# Side-chain substitutions in a minibinder against ferrous iron transport protein A

The target, ferrous iron transport protein A from Thermoanaerobacterales: MGENTIINLIELKENREGEIVLIKAGRAATQRLNEMGLVPGTKVKLVRKGPLRGPVELEVRNSHLVIGYGLASKIYVKIV

The starting design, a 93-residue minibinder: MKKEREIELPSGKKATLTLTRLDKDNPNSLILILESPGANIIIAYDDSKHVLEDVKEGMKKYFKNPDVIKVLKNIPMLNSILKNIDELYEELQ

Structure prediction before any mutation:
């Protein structure tokens, strides 16, 4: 069994790490995400998920990010 | 286009508050960035009907962190940040 299952970021469990593999967003949104440090190869830790499709809290490179559910649903990670 | 403002922390150090659009053509998109010594806070929505309220709630939620809440319950810093967010949002329009 490979450990490299790819899941949507919103499916990552709280306090787990994933590595970004793909962002399925438009060109402009992807560029903005890249400027925020969300690029393929970047490790993210999911800190907390808001209830009922609430925002997702992440830690990335010593930054605390809160991104909306819609934006989070466009990010795919592999479990590390 | 972005709007930004420096704010002074209780320590005397500076932080920068920045408001900009995730998508310049979507008024329901918003990114808030607070850059401070030791920590950066980024709150981003690609499409929210109440995007200003959602960003402000994100900032309030960050300030409910136990380590941050203990310090900030005795300091009106959160209220100052929220006022600056309102002002930057008006400038961004």
């Amino acid at each position: 069994m490979g450990e490299n299952t790819i899941i949507n970021l919103i499916e990552l469990k709280e306090n787990r790490e994933g590595e970004i593999v793909l962002i399925k967003a438009g060109r402009a949104a992807t560029q903005r995400l890249n400027e925020m440090g969300l690029v393929p190869g970047t490790k993210v830790k999911l800190v907390r998920k808001g209830p009922l499709r609430g925002p997702v809290e992440l830690e990335v490179r010593n930054s605390h990010l809160v991104i909306g559910y819609g934006l989070a649903s466009k990010i795919y990670v592999k479990i590390v | 286009m972005k709007k930004e403002r420096e704010i002074e922390l209780p320590s005397g150090k500076k932080a920068t508050l920045t408001l900009t659009r995730l998508d310049k053509d979507n008024p329901n998109s918003l990114i808030l960035i607070l850059e401070s010594p030791g920590a950066n806070i980024i709150i981003a929505y690609d499409d929210s009907k109440h995007v200003l309220e959602d960003v402000k709630e994100g900032m309030k939620k960050y300030f409910k962190n136990p380590d941050v809440i203990k310090v900030l319950k005795n300091i009106p810093m959160l209220n100052s940040i929220l006022k600056n967010i309102d002002e930057l949002y008006e400038e961004l329009q």

The site centred on an exposed target strand running from S63 to I67. Binder strand 4 paired with it, N40, I42 and A44 forming backbone hydrogen bonds to target H64, V66 and G68. Target helices presented A29, R32, M36, L71 and K74, while neighbouring strands carried P55, E57 and E59. Every structure and binding outcome described here was computed, not measured.

## 1. I42E + D46H

Binder I42 lay against target M36 and L65, while D46 touched target L71 and formed a salt bridge with K74. The two substitutions were expected to weaken binding greatly. No reliable complex emerged. Burying a charge and losing the salt bridge were both plausible causes.

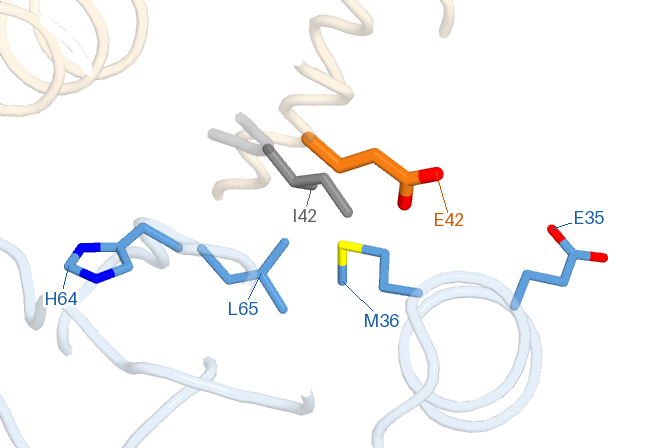
I42E, with the old side chain in gray, the new one in orange, and target E35, M36, H64 and L65 in blue. Here and below, any dashes link polar atoms that lie close in one sampled model; the text follows the consensus of the predictions, so the two can differ.

## 2. Y62L

Here a tyrosine in binder helix 1, resting on target H64, became leucine. Predicted binding was greatly enhanced, and this mutant became the best design so far. L62 met target E57 and V66. Binder N40 and N65 gained hydrogen bonds to target N62 and E57, respectively, and Y45 reached target P55. The smaller side chain probably let the helix settle closer.

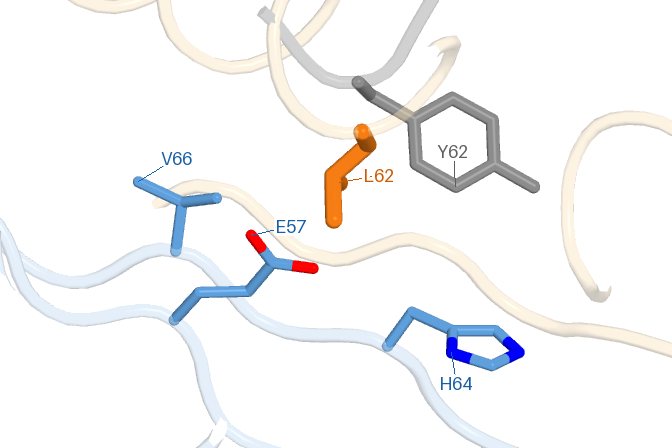
Y62L beside target E57, H64 and V66.

## 3. T20M

T20, in binder strand 2, only grazed target R32. T20M was expected to strengthen the complex and was carried forward. Methionine lay against R32, its length presumably reaching the arginine's aliphatic stem. Binder I33 replaced A44 against target M36, and D46 gained a hydrogen bond to the target L71 backbone, although Y45 left target P55.

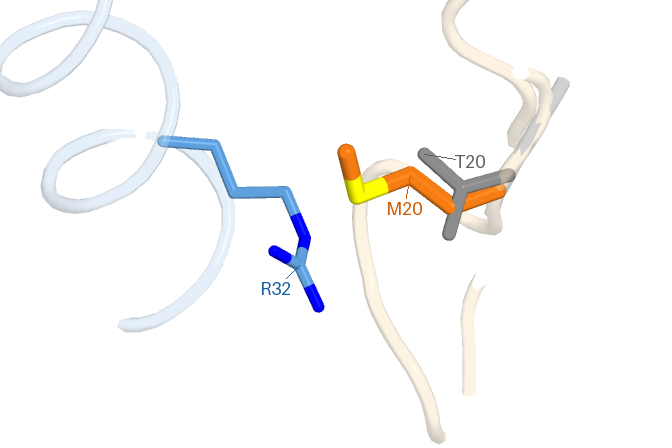
T20M beside target R32.

## 4. D46W

The binder's loop residue D46 engaged target L71 and K74. D46W was expected to weaken binding severely. The mutant could not be placed reliably on the target, suggesting that a bulky indole was a poor substitute for the small carboxylate.

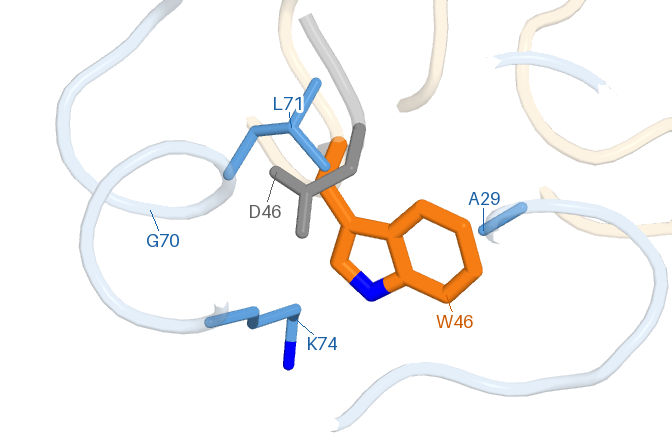
D46W with target A29, G70, L71 and K74.

## 5. I42Y + Y45F

Here two strand 4 residues changed: I42, against target M36 and L65, and Y45, against target G68. Modelled binding was enhanced, and both substitutions were kept. Y42 preserved the strand pairing and packing while adding target S63, and F45 added target P55. Binder A44 displaced I33 at target M36, while target L71 lost its contact with L22 and its hydrogen bond to D46. Broader aromatic packing may have helped, but neither substitution could be credited alone.

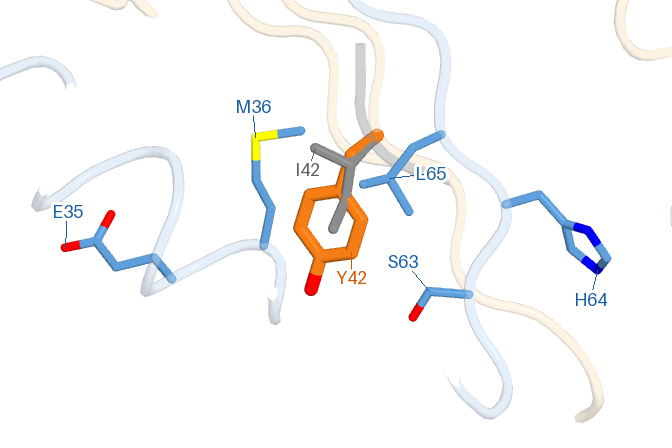
I42Y with target E35, M36, S63, H64 and L65.

## 6. N40E + D46N

Binder N40 paired with the backbone of target H64, and D46 now had steady contact only with target L71. N40E + D46N was expected to weaken the complex greatly. Both contacts survived, and E40 also touched target S63, so contacts did not explain the loss. Removing negative charge near target K74 may have contributed.

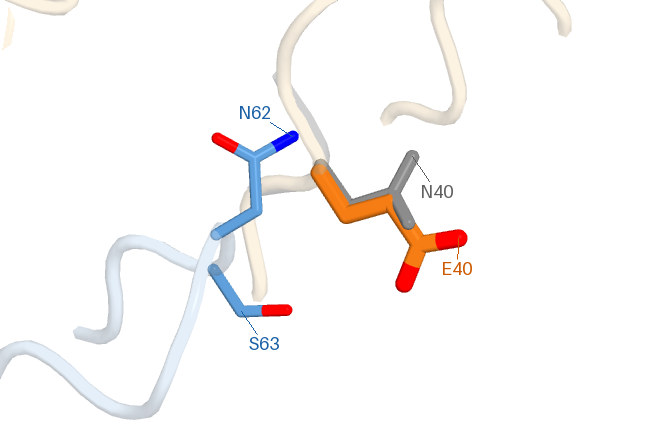
N40E beside target N62 and S63.

## 7. I31E + Y42L

I31, in binder strand 3, had no lasting target contact at this stage, whereas Y42 covered target M36, S63 and L65. The pair was expected to weaken binding sharply. E31 touched M36 and formed a salt bridge with target R32, but binder R21 and L22 lost their backbone hydrogen bonds to that arginine, and L42 lost S63. The new charge may have drawn R32 away from the loop.

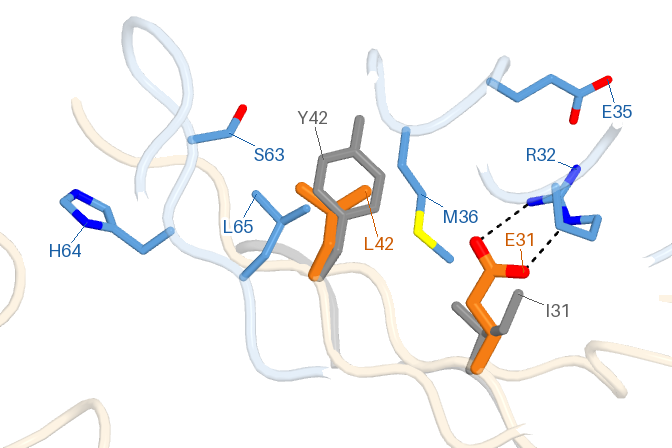
I31E + Y42L with target R32, M36, S63 and L65.

## 8. I41Y + A44F

Here binder I41, which brushed target H64, and A44, which touched target M36, were enlarged. Predicted binding was diminished. Y41 rested on H64 and F44 reached target A29, R32, L33, M36 and L71. Despite further gains elsewhere, binder R21 and L22 released R32, suggesting that the added bulk displaced their loop.

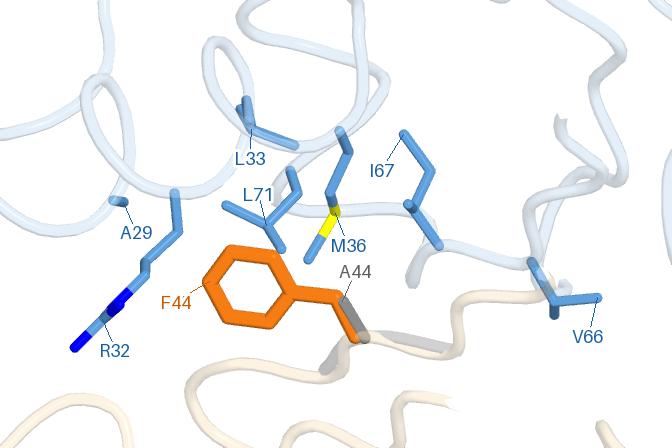
A44F among target A29, R32, L33, M36 and L71.

## 9. A39L + I41W

Binder A39 lightly touched target N62 and H64, and I41 skimmed H64. These substitutions were expected to destabilize the complex greatly. W41 lay against H64, but L39 found no steady partner and binder R21 lost its hydrogen bond to target R32. Bulk at this end of the strand may have shifted the binder.

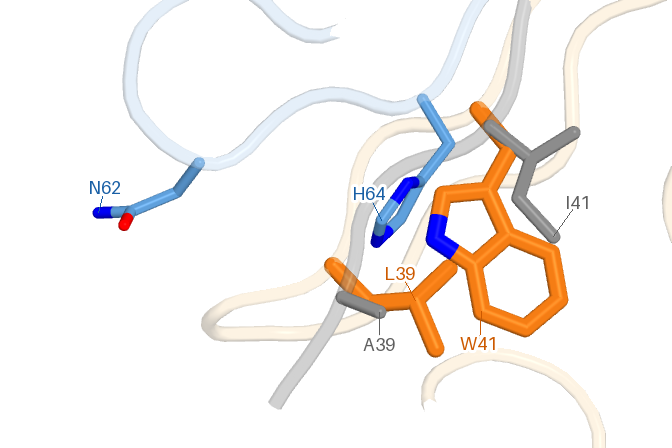
A39L + I41W beside target N62 and H64.

## 10. D46I

Binder D46 rested on target L71. D46I was expected to weaken binding greatly. Isoleucine kept that contact, while binder L22 gained L71 but lost its hydrogen bond to target R32. A branched, uncharged residue apparently suited this loop poorly.

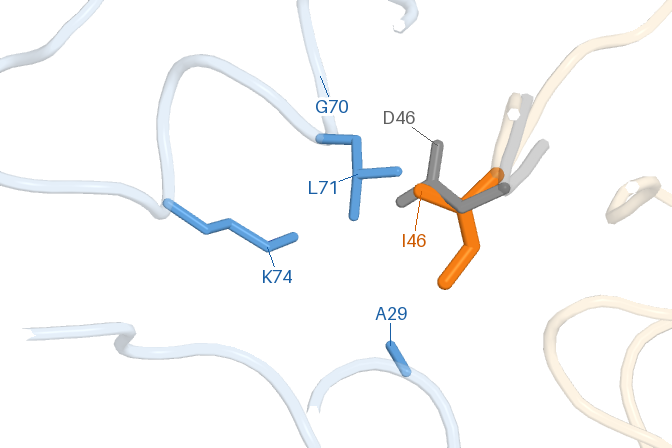
D46I with target A29, G70, L71 and K74.

## 11. I43F

Here binder I43, which sat against target V66, became aromatic. Computed binding was greatly diminished. No dependable bound arrangement was found, perhaps because the ring crowded the paired strands.

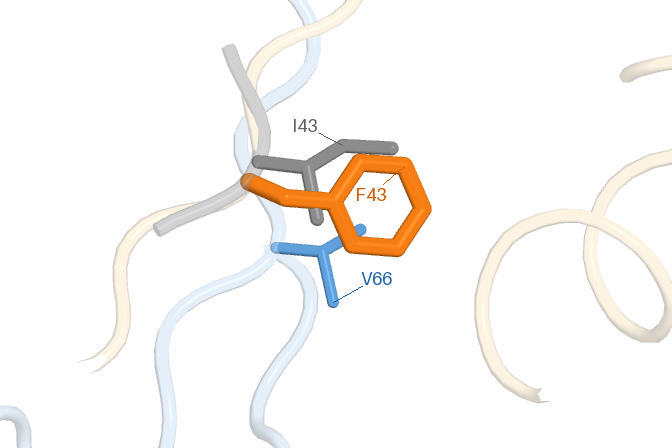
I43F beside target V66.

## 12. Y42L + D67I

Binder Y42 contacted target M36, S63 and L65, while D67, in helix 2, touched target H64 near the like-charged E59. Y42L + D67I was expected to weaken the complex greatly. I67 kept H64 without the repulsion, but L42 lost S63 and packing around M36 shifted. Both mutants containing Y42L fared badly, which implicated the loss of tyrosine without isolating it.

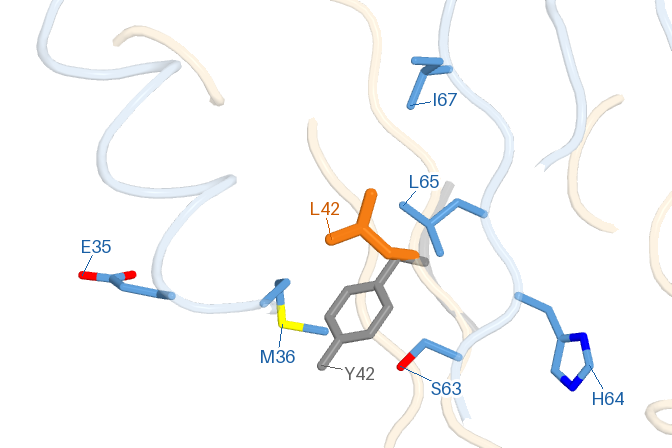
Y42L with target M36, S63, H64 and L65.

## 13. N40T + F45L

Binder N40 was hydrogen-bonded to target H64 through the backbone, and F45 covered target P55 and G68. The pair was expected to impair binding severely. No reliable complex was obtained, and a disturbance at either end of the strand pairing could have been responsible.

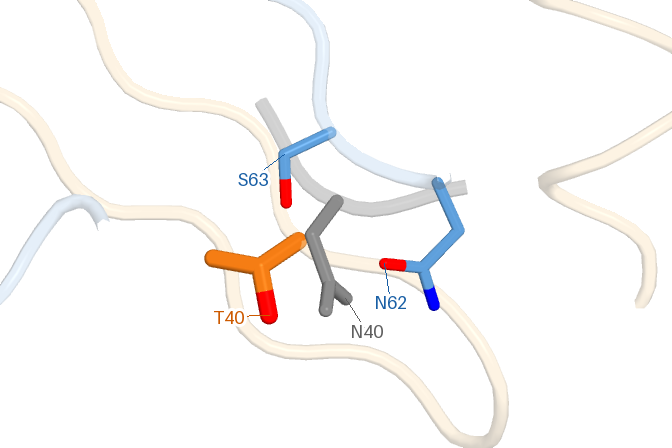
N40T beside target N62 and S63.

## 14. L62V

Here binder L62, nestled against target E57 and V66, was shortened. Predicted binding was diminished. Valine scarcely reached either residue, and binder N65 lost its hydrogen bond to E57. Leucine seemed to fit a space that valine underfilled and tyrosine exceeded.

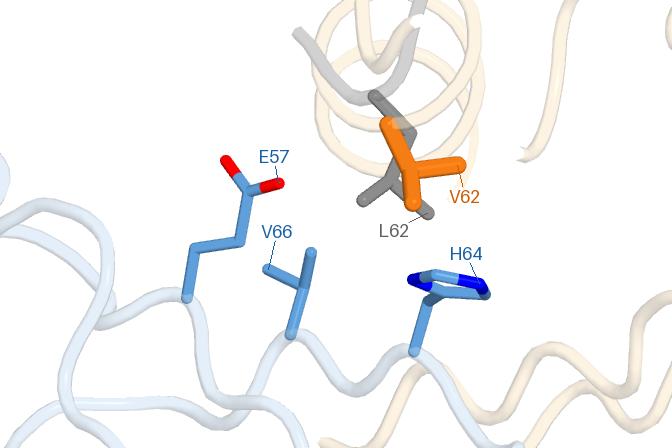
L62V beside target E57, H64 and V66.

## 15. G38K + I43F

The binder's loop residue G38 had no regular target partner, and I43 touched target V66. G38K + I43F was expected to weaken the complex greatly. K38 gained no contact and F43 retained V66, but binder R21 and L22 lost their hydrogen bonds to target R32. I43F, already damaging alone, was the likelier cause.

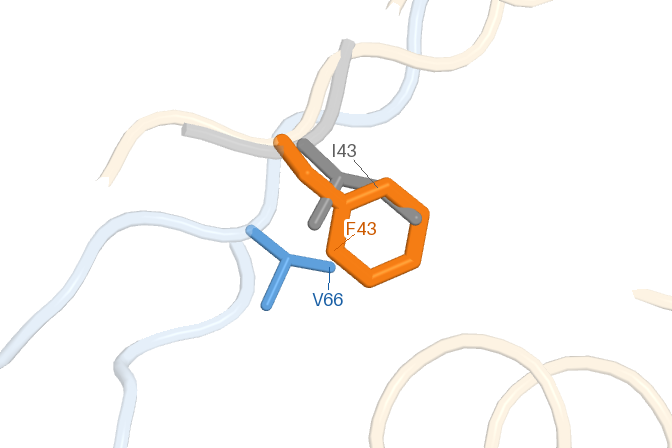
I43F with target V66.

## 16. D67E

Binder D67 lay on target H64, close to E59. D67E was expected to leave binding essentially as it was and was not retained. Glutamate kept H64 and avoided the close approach to E59, suggesting that this repulsion cost little.

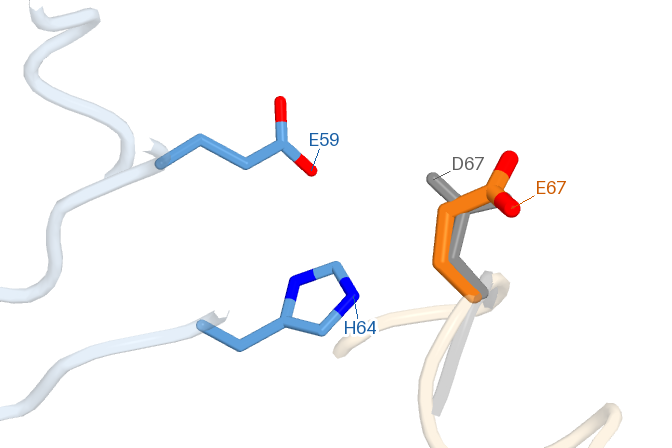
D67E beside target E59 and H64.

## 17. D46F

Here binder D46, adjoining target L71, became phenylalanine. Modelled binding was greatly diminished. The ring kept L71 and added target A29 and R32, but this packing apparently could not replace what aspartate provided.

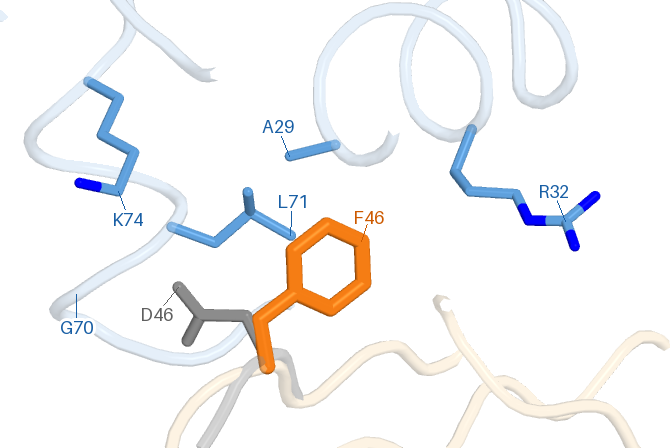
D46F with target A29, R32, L71 and K74.

## 18. D46L

Leucine replaced the same binder aspartate against target L71. D46L was expected to weaken the complex. L46 touched target A29, L71 and K74, while binder L22 lost its hydrogen bond to target R32 and A44 left target M36. The penalty was milder than with isoleucine or phenylalanine, possibly because leucine fitted better while still lacking the charge.

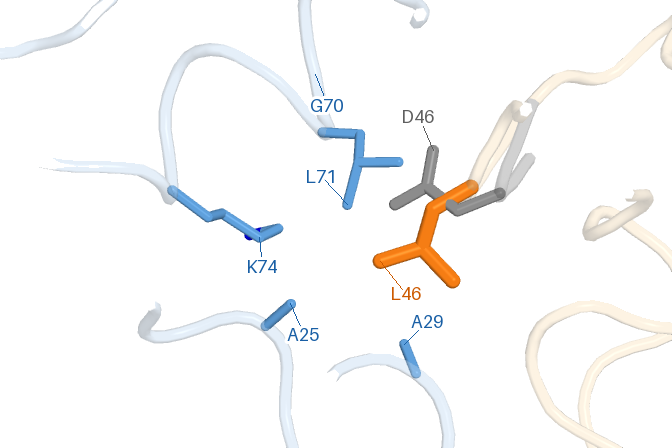
D46L with target A25, A29, L71 and K74.

## 19. A39V

Binder A39 made glancing contact with target N62 and H64. A39V was expected to leave binding about the same and was not kept. Valine rested on H64 and binder L22 reached target L71, but these peripheral contacts seemed to add little.

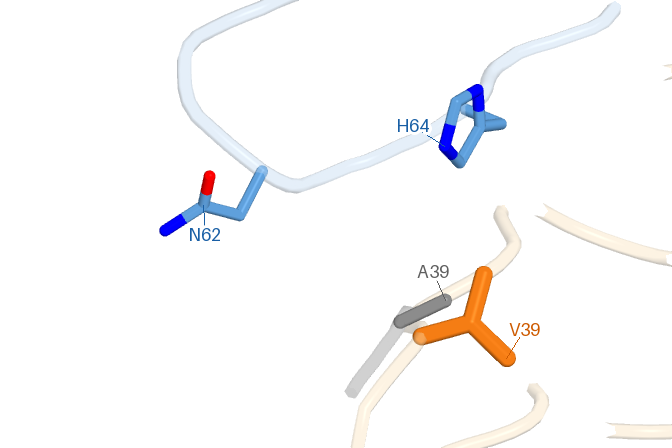
A39V beside target N62 and H64.

## The best design and the target's preferences

The best design carried T20M + I42Y + Y45F + Y62L and was predicted to bind far better than the start, with a confidently modelled interface.

Its sequence: MKKEREIELPSGKKATLTLMRLDKDNPNSLILILESPGANIYIAFDDSKHVLEDVKEGMKKLFKNPDVIKVLKNIPMLNSILKNIDELYEELQ

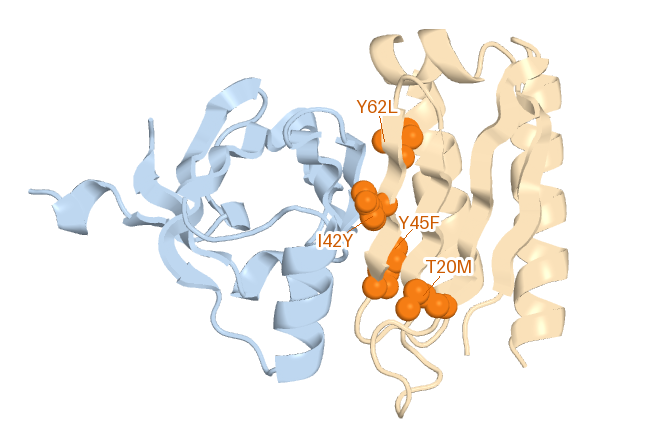
The final complex, with the target in pale blue, the binder in pale orange and the substituted side chains as orange spheres.

The predictions favored a binder strand paired through positions 40, 42 and 44 with target H64, V66 and G68. Along it, they preferred tyrosine at 42 over target M36, S63 and L65, together with phenylalanine at 45 over P55 and G68, isoleucine at 43 and a small alanine at 44. Around the strand, they favored methionine at 20 against target R32, leucine at 62 against target E57 and V66, and aspartate at 46 beside target L71.

The predictions argued against phenylalanine at binder position 43, hydrophobic replacements at 46 and, on evidence from paired substitutions only, glutamate or leucine at 42 and added bulk at 41 and 44. Extra contacts did not improve predicted binding when they came at the expense of the backbone hydrogen bonds from binder R21 and L22 to target R32.